# Supplementary Note: Sequence changes in a 64-residue minibinder against TonB

The target is protein TonB from *Catenovulum agarivorans*; the sequence shown may be one domain of it.

Target sequence: MKIFVLLLTSTLSFASLTANAKVYLASELTADVQPIVRVAPRYPAKAARNGVIGHVALKFVINEYGAVTNVEVTESMPEGVFDREAIKAVSKWKYKPAIIDGAPVKVMQETRLDFSLGK

Starting binder: SNEIDELQYRIGEVLQEIHAMDMTEEQEKLSDRAISMLQNAQNVDELKETLEFAESVLEEVESN

Backbone model:
């Protein structure tokens, strides 16, 4: 009776979490990705002293709470120079949760961070 | 609500201004705490507390 409905909704809720392992692409959500905080990466001191510039391309998951997870560098130039600072910055970012059918979902996002020297 | 969005936006602006400046290691830890407070805030009162804390960090960093 009501207890069986609660158990069913509990299992559906648990199964929904596992079924909600789907990560949507930002293109699938069309303009629902809204940043709240995007702090800039720090410039690595050695790179700054040596006049090194470059970029890092990253992908990451915005989780159901709008926090950034699963940060992965997909390209960097020079390799290994800016990666750590780029990851540190992106890991601090926060977004509004994306909603599909009334439920928050995970969204895959890509970004490119450029490192140039200027005051 | 609009107040939640406005507070989140203002906190984000303060944090981005802090990160644009040179910080000591201790100040960076304070800034990281403010970011964590923002990520965990669930209501207007907690967002207001977060904004006040972030503003205090900004004042400290500006006084370097």
């Amino acid at each position: 009776m009501k207890i069986f409905v609660l158990l069913l909704t509990s299992t559906l809720s648990f199964a929904s979490l596992t079924a909600n392992a789907k990560v949507y692409l930002a293109s699938e959500l069309t303009a629902d990705v809204q940043p709240i905080v995007r702090v800039a990466p720090r410039y690595p001191a050695k790179a700054a002293r040596n006049g090194v510039i470059g970029h890092v391309a990253l992908k990451f998951v915005i989780n159901e709470y709008g926090a950034v997870t699963n940060v992965e560098v997909t390209e960097s130039m020079p390799e290994g120079v800016f990666d750590r600072e780029a990851i540190k910055a992106v890991s601090k970012w926060k977004y509004k949760p994306a909603i599909i059918d009334g439920a928050p979902v995970k969204v895959m996002q890509e970004t490119r961070l450029d490192f140039s020297l200027g005051k | 609500s609009n107040e939640i969005d406005e507070l989140q936006y203002r906190i984000g602006e303060v944090l981005q201004e802090i990160h644009a400046m040179d910080m000591t290691e201790e100040q960076e830890k304070l800034s990281d705490r403010a970011i964590s407070m923002l990520q965990n805030a669930q209501n207007v009162d907690e967002l207001k507390e977060t904004l006040e804390f972030a503003e205090s960090v900004l004042e400290e960093v500006e006084s370097n």

Every structure and every binding outcome described here is a computed prediction, not a laboratory measurement.

## The faces of helices 1 and 2 toward K92 and I36

Round 1 makes two changes to the starting binder, H19->M and D32->V. H19, on binder helix 1, packs against target V39 and K92, and D32, on helix 2, forms a salt bridge with K92. Against the target, the H19->M, D32->V variant is predicted to perform far worse than the running best, so the starting binder is kept. The model finds no reliable placement for either new side chain. Valine carries no charge to pair with K92, which probably contributes, but the two changes are not separated.

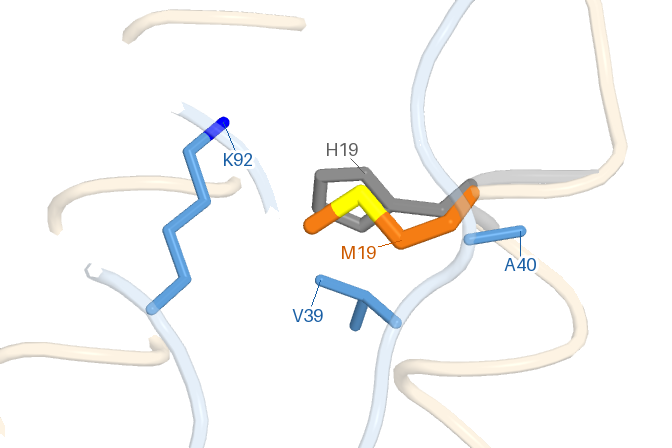
Binder H19->M, with the old side chain in gray, the new one in orange and target V39, A40 and K92 in blue, the variant laid onto the earlier design's pose. These views use one predicted model apiece and draw its polar contacts as dashes; only those that persist from model to model count as bonds in the text.

Round 2 again starts from the original binder and combines L15->K with D32->P. L15, on helix 1, only grazes target V37 and V39; D32 holds its salt bridge with K92. Here L15->K with D32->P is predicted to lower binding by a large margin, and the starting binder remains the running best. The docked position is again uncertain. Proline fits poorly within a helix and removes the negative charge facing K92, a likely part of the problem, though the share owed to K15 is unknown.

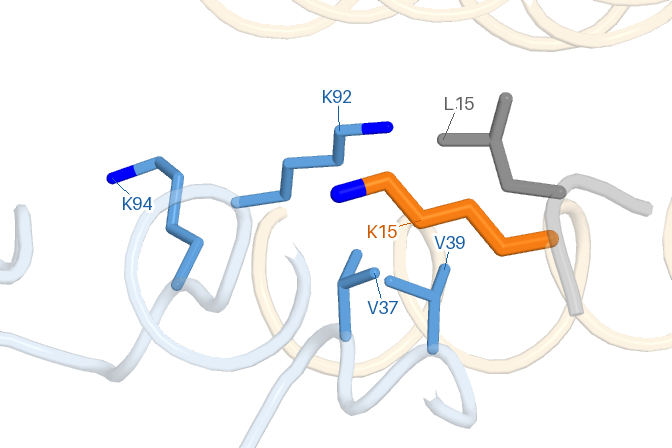
Binder L15->K, the variant laid onto the earlier design's pose, near target V37, V39, K92 and K94.

Round 3 tests Q8->V alone. Q8 sits on helix 1 and packs against target I36. Annotation for Q8->V: affinity-reducing, as predicted, and the running best is unchanged. V8 has no dependable set of contacts to compare. Valine is shorter than glutamine, so it may cover I36 less well; its greater hydrophobicity does not rescue the prediction.

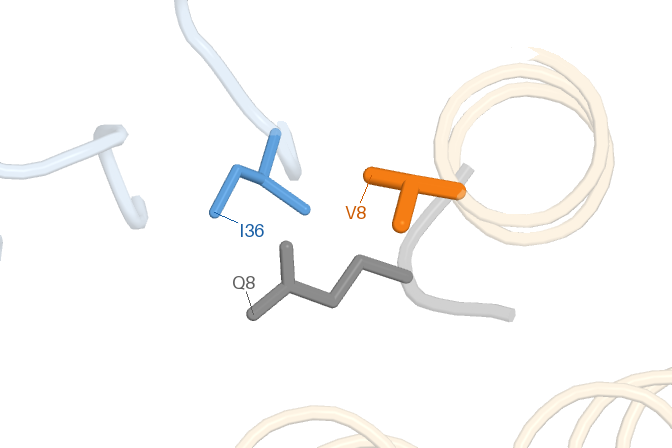
Binder Q8->V beside target I36.

## Helix 1 from K96 to V37, and helix 2 at K94

Round 4 changes D5->L, near the start of helix 1, where D5 forms a salt bridge with target K96. For binding to the target, D5->L is predicted to be beneficial, and the variant becomes the running best. L5 now packs against K96, and the neighboring binder residue Y9 gains contact with I36. The likely reading is that nonpolar contact here, including contact with the carbon chain of K96, is worth more than the lost charge pair.

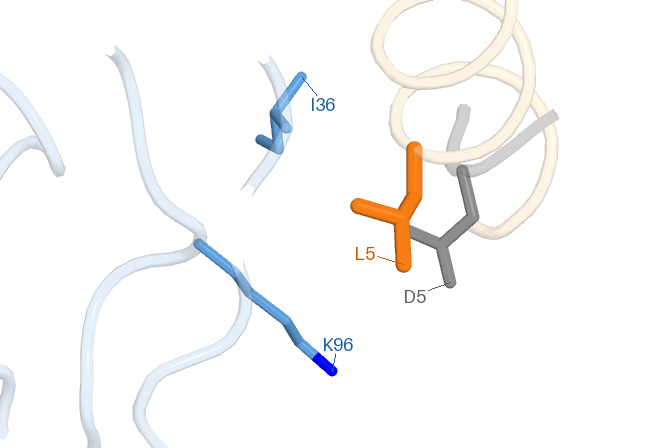
Binder D5->L near target I36 and K96.

Round 5 builds on that binder with L38->F. L38 lies on helix 2 and packs against target K94. The L38->F variant binds the target worse, probably, and is not carried forward. Yet F38 reaches I36 and V37 as well as K94, and its backbone hydrogen-bonds to K94. Elsewhere in the binder, Q39 gains a hydrogen bond to the backbone of S91 and Q42 packs against Y65, while Q16 loses R38. This mostly richer set of contacts does not explain the decline.

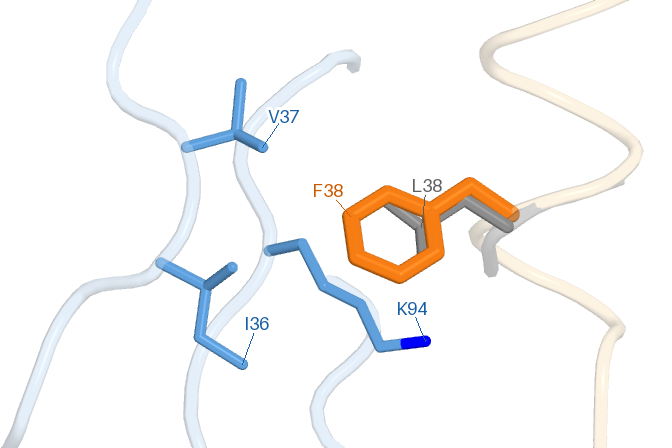
Binder L38->F near target I36, V37 and K94, with the old binder laid onto the new pose.

Round 6 pairs E28->N with L38->Y. On helix 2, E28 packs against target R42 and forms a salt bridge with it, while L38 packs against K94. E28->N with L38->Y: a much worse binder by prediction, so the running best stands. Neither new residue can be placed with confidence. Asparagine cannot supply the negative charge that pairs with R42, a plausible loss, but Y38 arrives at the same time and the blame cannot be divided.

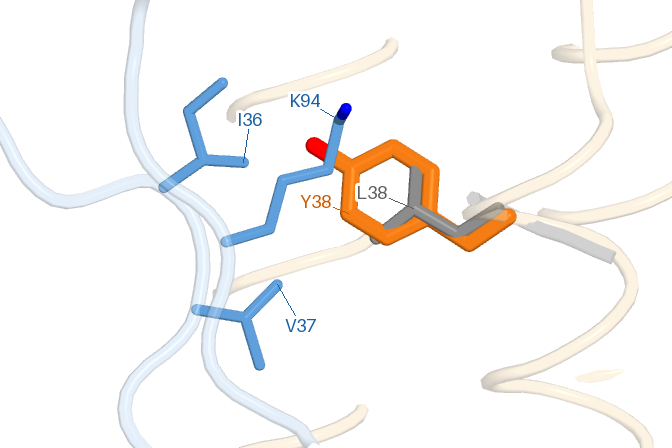
Binder L38->Y, the variant laid onto the earlier design's pose, near target I36, V37 and K94.

Round 7 returns to position 5 with L5->M. L5 packs against target K96. Against the target, the L5->M variant is predicted to perform far worse than the running best, which is retained. The model does not settle on a trustworthy pose. Both side chains are hydrophobic and similar in size, so simple chemistry does not account for so large a drop.

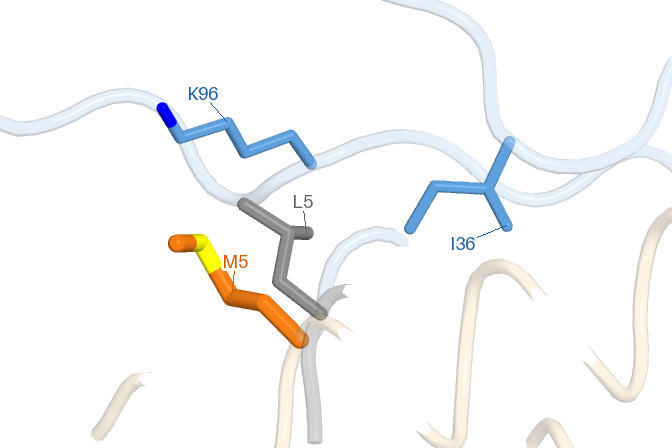
Binder L5->M near target I36 and K96.

Round 8 changes Q16->Y, further along helix 1. Q16 packs against target V37 and R38, and its side chain hydrogen-bonds to the backbone of R38. Here Q16->Y is predicted to lower binding sharply, and the running best does not change. No firm contacts can be assigned to Y16. Tyrosine is much bulkier than glutamine, so crowding is a reasonable suspicion.

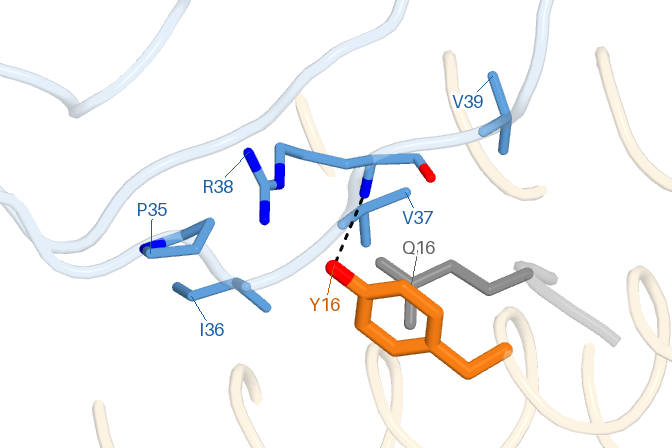
Binder Q16->Y near target P35, I36, V37, R38 and V39.

Round 9 tries G12->M on helix 1. G12, with no side chain beyond a hydrogen, comes only marginally close to target I36 and V37. Annotation for G12->M: strongly affinity-reducing, again a prediction, and the running best is kept. The variant's pose is unreliable. A long side chain where there was none may push the helix away from the target.

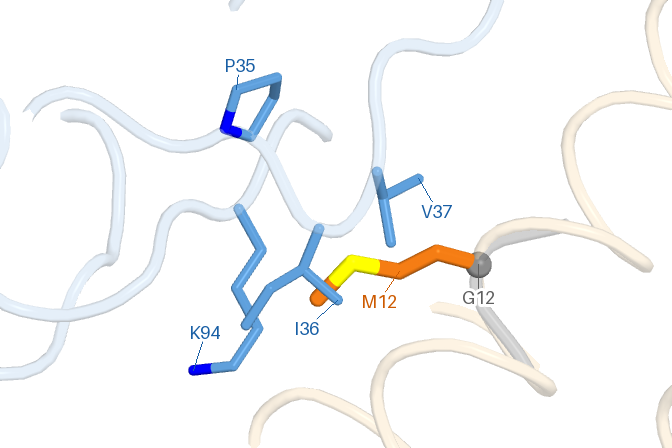
Binder G12->M, the variant laid onto the earlier design's pose, near target P35, I36, V37 and K94.

## The V39 and K92 surface, and the helix faces beyond it

Round 10 changes I35->F on helix 2, where I35 packs against target K92. For binding to the target, I35->F is predicted to be highly beneficial, and this variant becomes the running best. F35 touches V39 as well as K92. Binder Q39 gains packing on A67 and a hydrogen bond to the backbone of S91, while Q16 gives up R38. The larger aromatic ring probably covers this surface better than isoleucine does.

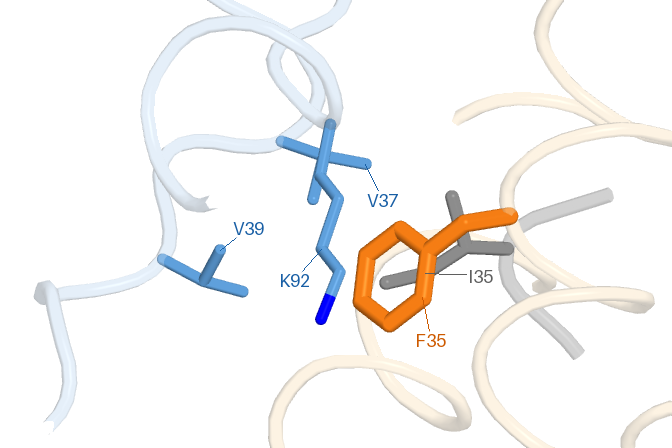
Binder I35->F near target V37, V39 and K92.

Round 11 applies H19->Y to the new running best. H19 packs against target V39, its side chain hydrogen-bonds to the backbone of A40, and its own backbone hydrogen-bonds to R42. The H19->Y variant binds the target worse, probably, and is set aside. Y19 keeps V39 and the backbone bond to R42 and adds K92, but the A40 bond is gone. Q16 regains R38, and M21 (through its backbone) and D22 (through a salt bridge) now engage R42. In exchange, the E28–R42 and D32–K92 salt bridges and the F35–V39 contact disappear. The bulkier tyrosine may force this costly rearrangement.

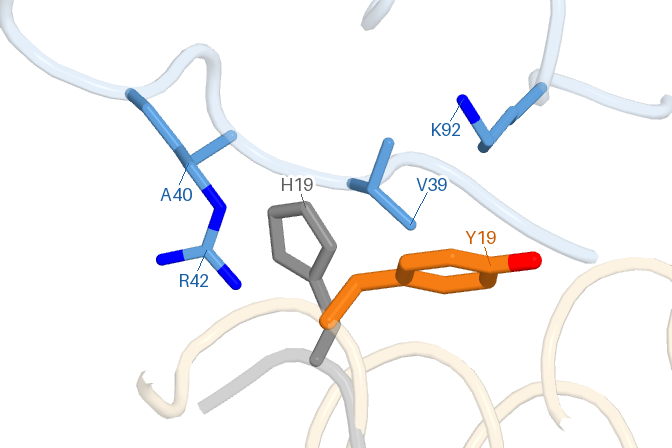
Binder H19->Y near target V39, A40, R42 and K92.

Round 12 joins H19->Y to L38->F. H19 has the contacts just described; L38 packs against target K94 and hydrogen-bonds to it through its backbone. H19->Y with L38->F: a much worse binder by prediction, leaving the running best in place. F38 spreads over I36, V37 and K94 but loses the backbone bond. Y19 contacts V39 and K92, and the same two salt bridges and F35–V39 contact are missing as in round 11. Their loss again offers a likely reason, while the separate effect of F38 on this background stays open.

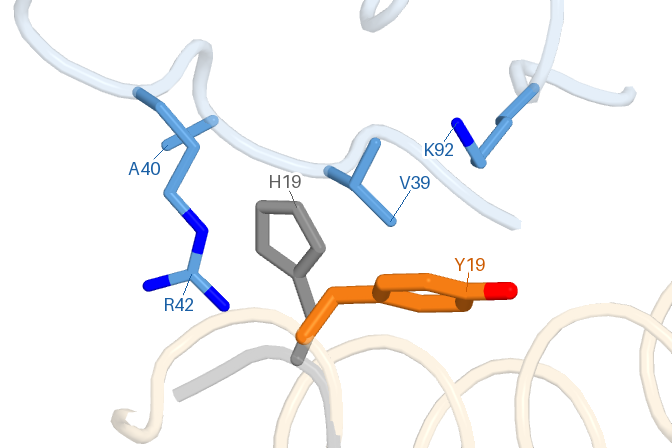
Binder H19->Y, from the variant that also carries L38->F, near target V39, A40, R42 and K92.

Round 13 combines L5->F with F35->N. L5 packs against target K96, and F35 against V39 and K92. Against the target, the L5->F, F35->N variant is predicted to perform far worse than the running best, which carries on unchanged. The modelled complex is not dependable. Asparagine is smaller and polar, so it probably cannot replace the aromatic cover at position 35; whether F5 also hurts is not isolated.

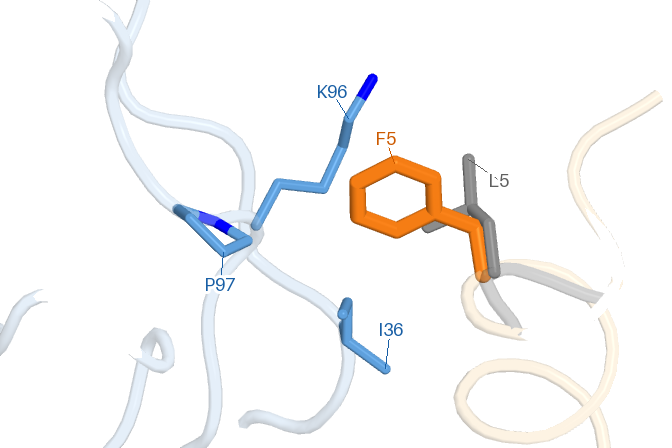
Binder L5->F, the variant laid onto the earlier design's pose, near target K96, I36 and P97.

Round 14 changes E52->A on helix 3. E52 has no lasting contact with the target. Here E52->A is predicted to keep binding steady, and the running best is retained. A52 makes no lasting contact either, which fits a residue outside the interface.

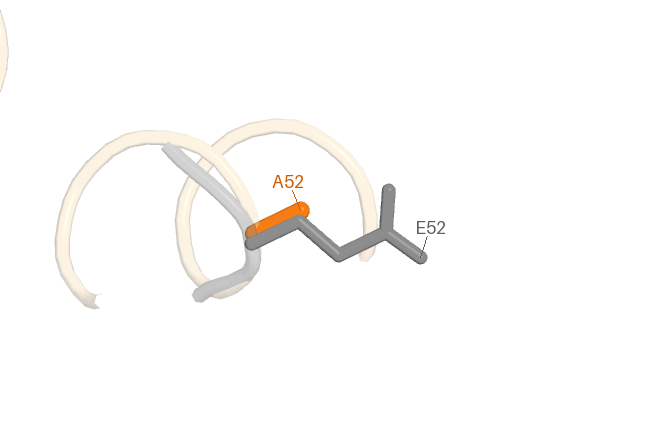
Binder E52->A, with no target residue close enough to be drawn.

Round 15 changes E26->D on helix 2, another binder residue without a stable target contact. Annotation for E26->D: affinity-neutral, by prediction, and the running best stays. D26 also remains clear of the target, and the negative charge is preserved, so little change is expected.

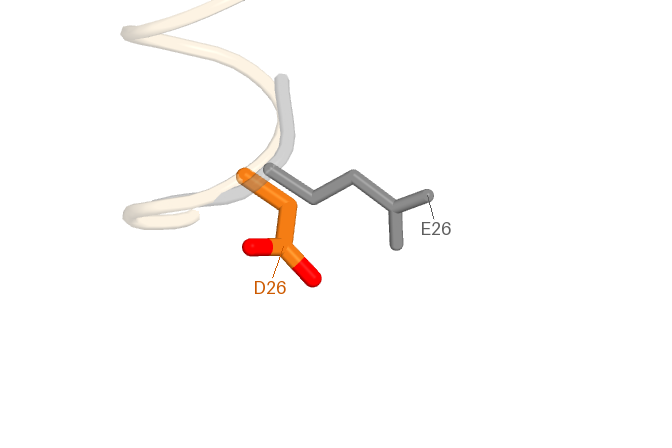
Binder E26->D, with no target residue close enough to be drawn.

Round 16 revisits position 35 with F35->W. F35 packs against target V39 and K92. For binding to the target, F35->W is predicted to be detrimental, and F35 is kept. W35 touches V37 in addition to V39 and K92; L5 gains I36, and Q39 gains a hydrogen bond to the backbone of K92 but loses A67. More contact does not bring better predicted binding here. Tryptophan may simply be too large for the space that phenylalanine fills.

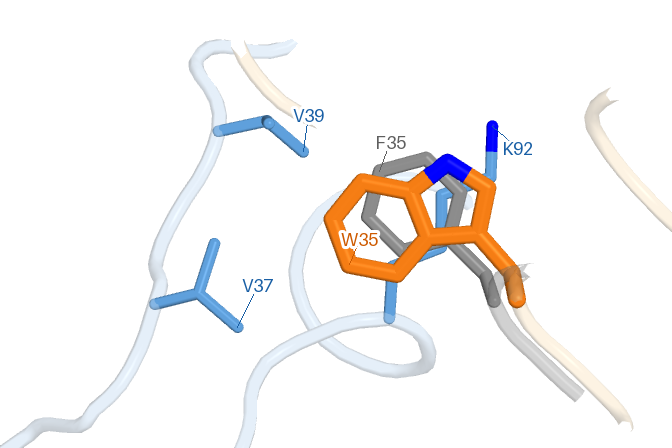
Binder F35->W near target V37, V39 and K92.

## The edge formed by K94, Y65 and S91

Round 17 makes L38->F and Q42->K together. L38 packs against target K94 and hydrogen-bonds to it through its backbone; Q42, in the loop after helix 2, packs against Y65. The L38->F, Q42->K variant binds the target better, probably, and becomes the running best. F38 adds I36 while keeping both K94 interactions, and K42 still packs against Y65. The added aromatic contact may help, but L38->F alone lowers the prediction in round 5, on a binder with I35. Whether the gain comes from K42, F35 or the combination is unresolved.

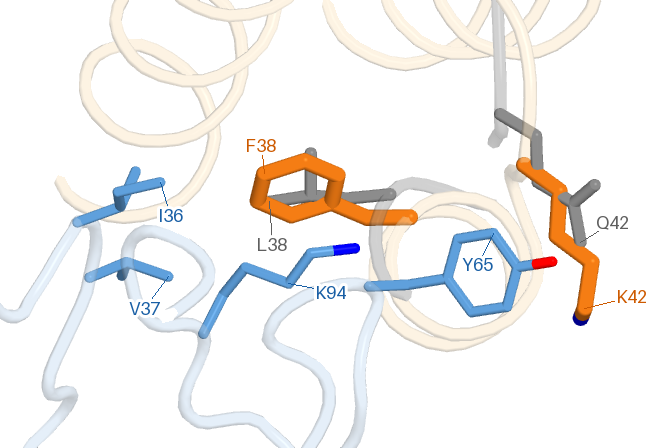
Binder L38->F and Q42->K near target I36, V37, Y65 and K94.

Round 18 trims Q39->A on helix 2. Q39 packs against target A67, and its side chain hydrogen-bonds to the backbone of S91, K92 and W93. Q39->A: no change in binding, by prediction, and the running best keeps Q39. A39 only skims A67 and forms none of those hydrogen bonds. They appear to add little net benefit, perhaps because glutamine can bond to water instead when unbound.

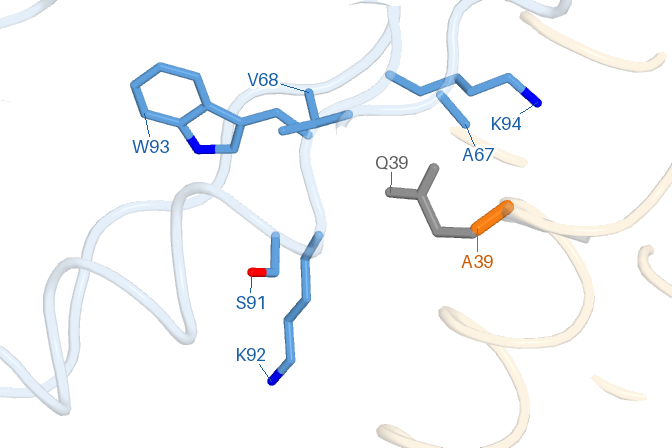
Binder Q39->A near target A67, V68, S91, K92, W93 and K94.

Round 19 combines H19->Y with Q39->A. H19 packs against target V39 and R42, its side chain hydrogen-bonds to the backbone of A40, and its backbone hydrogen-bonds to R42; Q39 has the contacts given in round 18. Against the target, the H19->Y, Q39->A variant is predicted to perform far worse than the running best, which is unchanged. The new pose cannot be trusted in detail. Since Q39->A alone is neutral on this same binder, suspicion falls on Y19 or on the pairing.

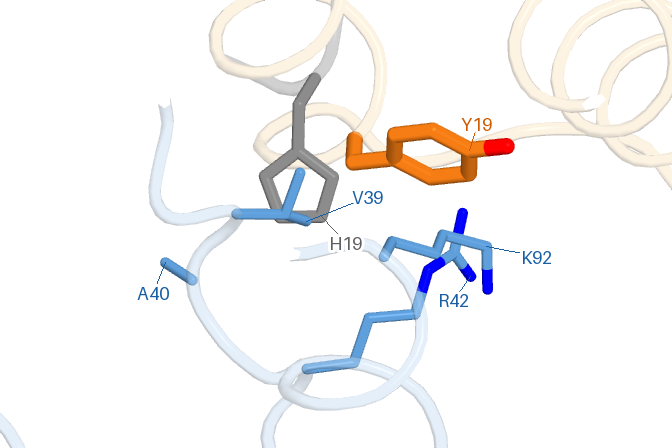
Binder H19->Y, from the variant that also carries Q39->A, near target V39, A40, R42 and K92.

## The overall best binder

The overall best is the round 17 variant, which carries D5->L, I35->F, L38->F and Q42->K. It is predicted to bind far better than the starting binder, with a confidently modelled interface.

Final binder: SNEILELQYRIGEVLQEIHAMDMTEEQEKLSDRAFSMFQNAKNVDELKETLEFAESVLEEVESN

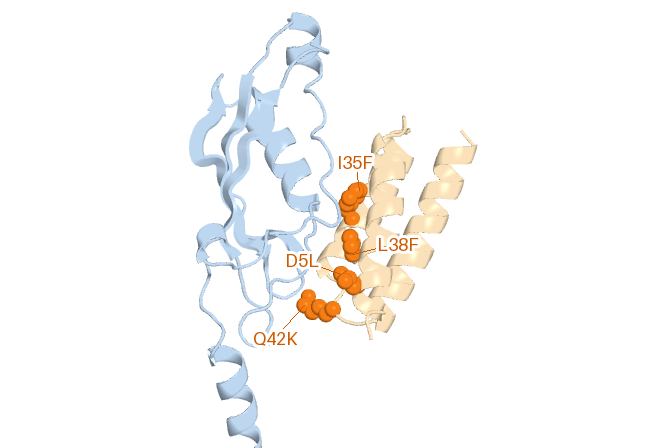
The whole final complex, with the target in pale blue, the binder in pale orange and the side chains that differ from the start as orange spheres.

## What this target wants from a binder

The predictions favor a two-helix surface that combines nonpolar cover with well-placed charge. Position 35 matters most clearly: phenylalanine over target V39 and K92 outperforms both the smaller isoleucine and the larger tryptophan. At position 5, leucine against K96 is favored over aspartate and methionine. Phenylalanine at position 38, reaching I36 and K94, is favored only together with K42, so the two are best treated as a pair.

Helix 1 needs restraint. The predictions favor glycine at 12, and glutamine at 8 and 16, over the single replacements tried. Histidine at 19 is favored over tyrosine, which costs contacts elsewhere. Keeping acids at 28 and 32, opposite R42 and K92, is the cautious choice, although their replacements were only tested alongside other changes. Position 39 tolerates alanine by itself, and positions 26 and 52, away from the target, tolerate the small changes tried.

The main things to avoid are added bulk on the close-packed face of helix 1 and the loss of negative charge facing R42 and K92. A longer list of contacts is not enough: F38 in round 5 and W35 in round 16 both touch more of the target, yet are predicted to bind worse.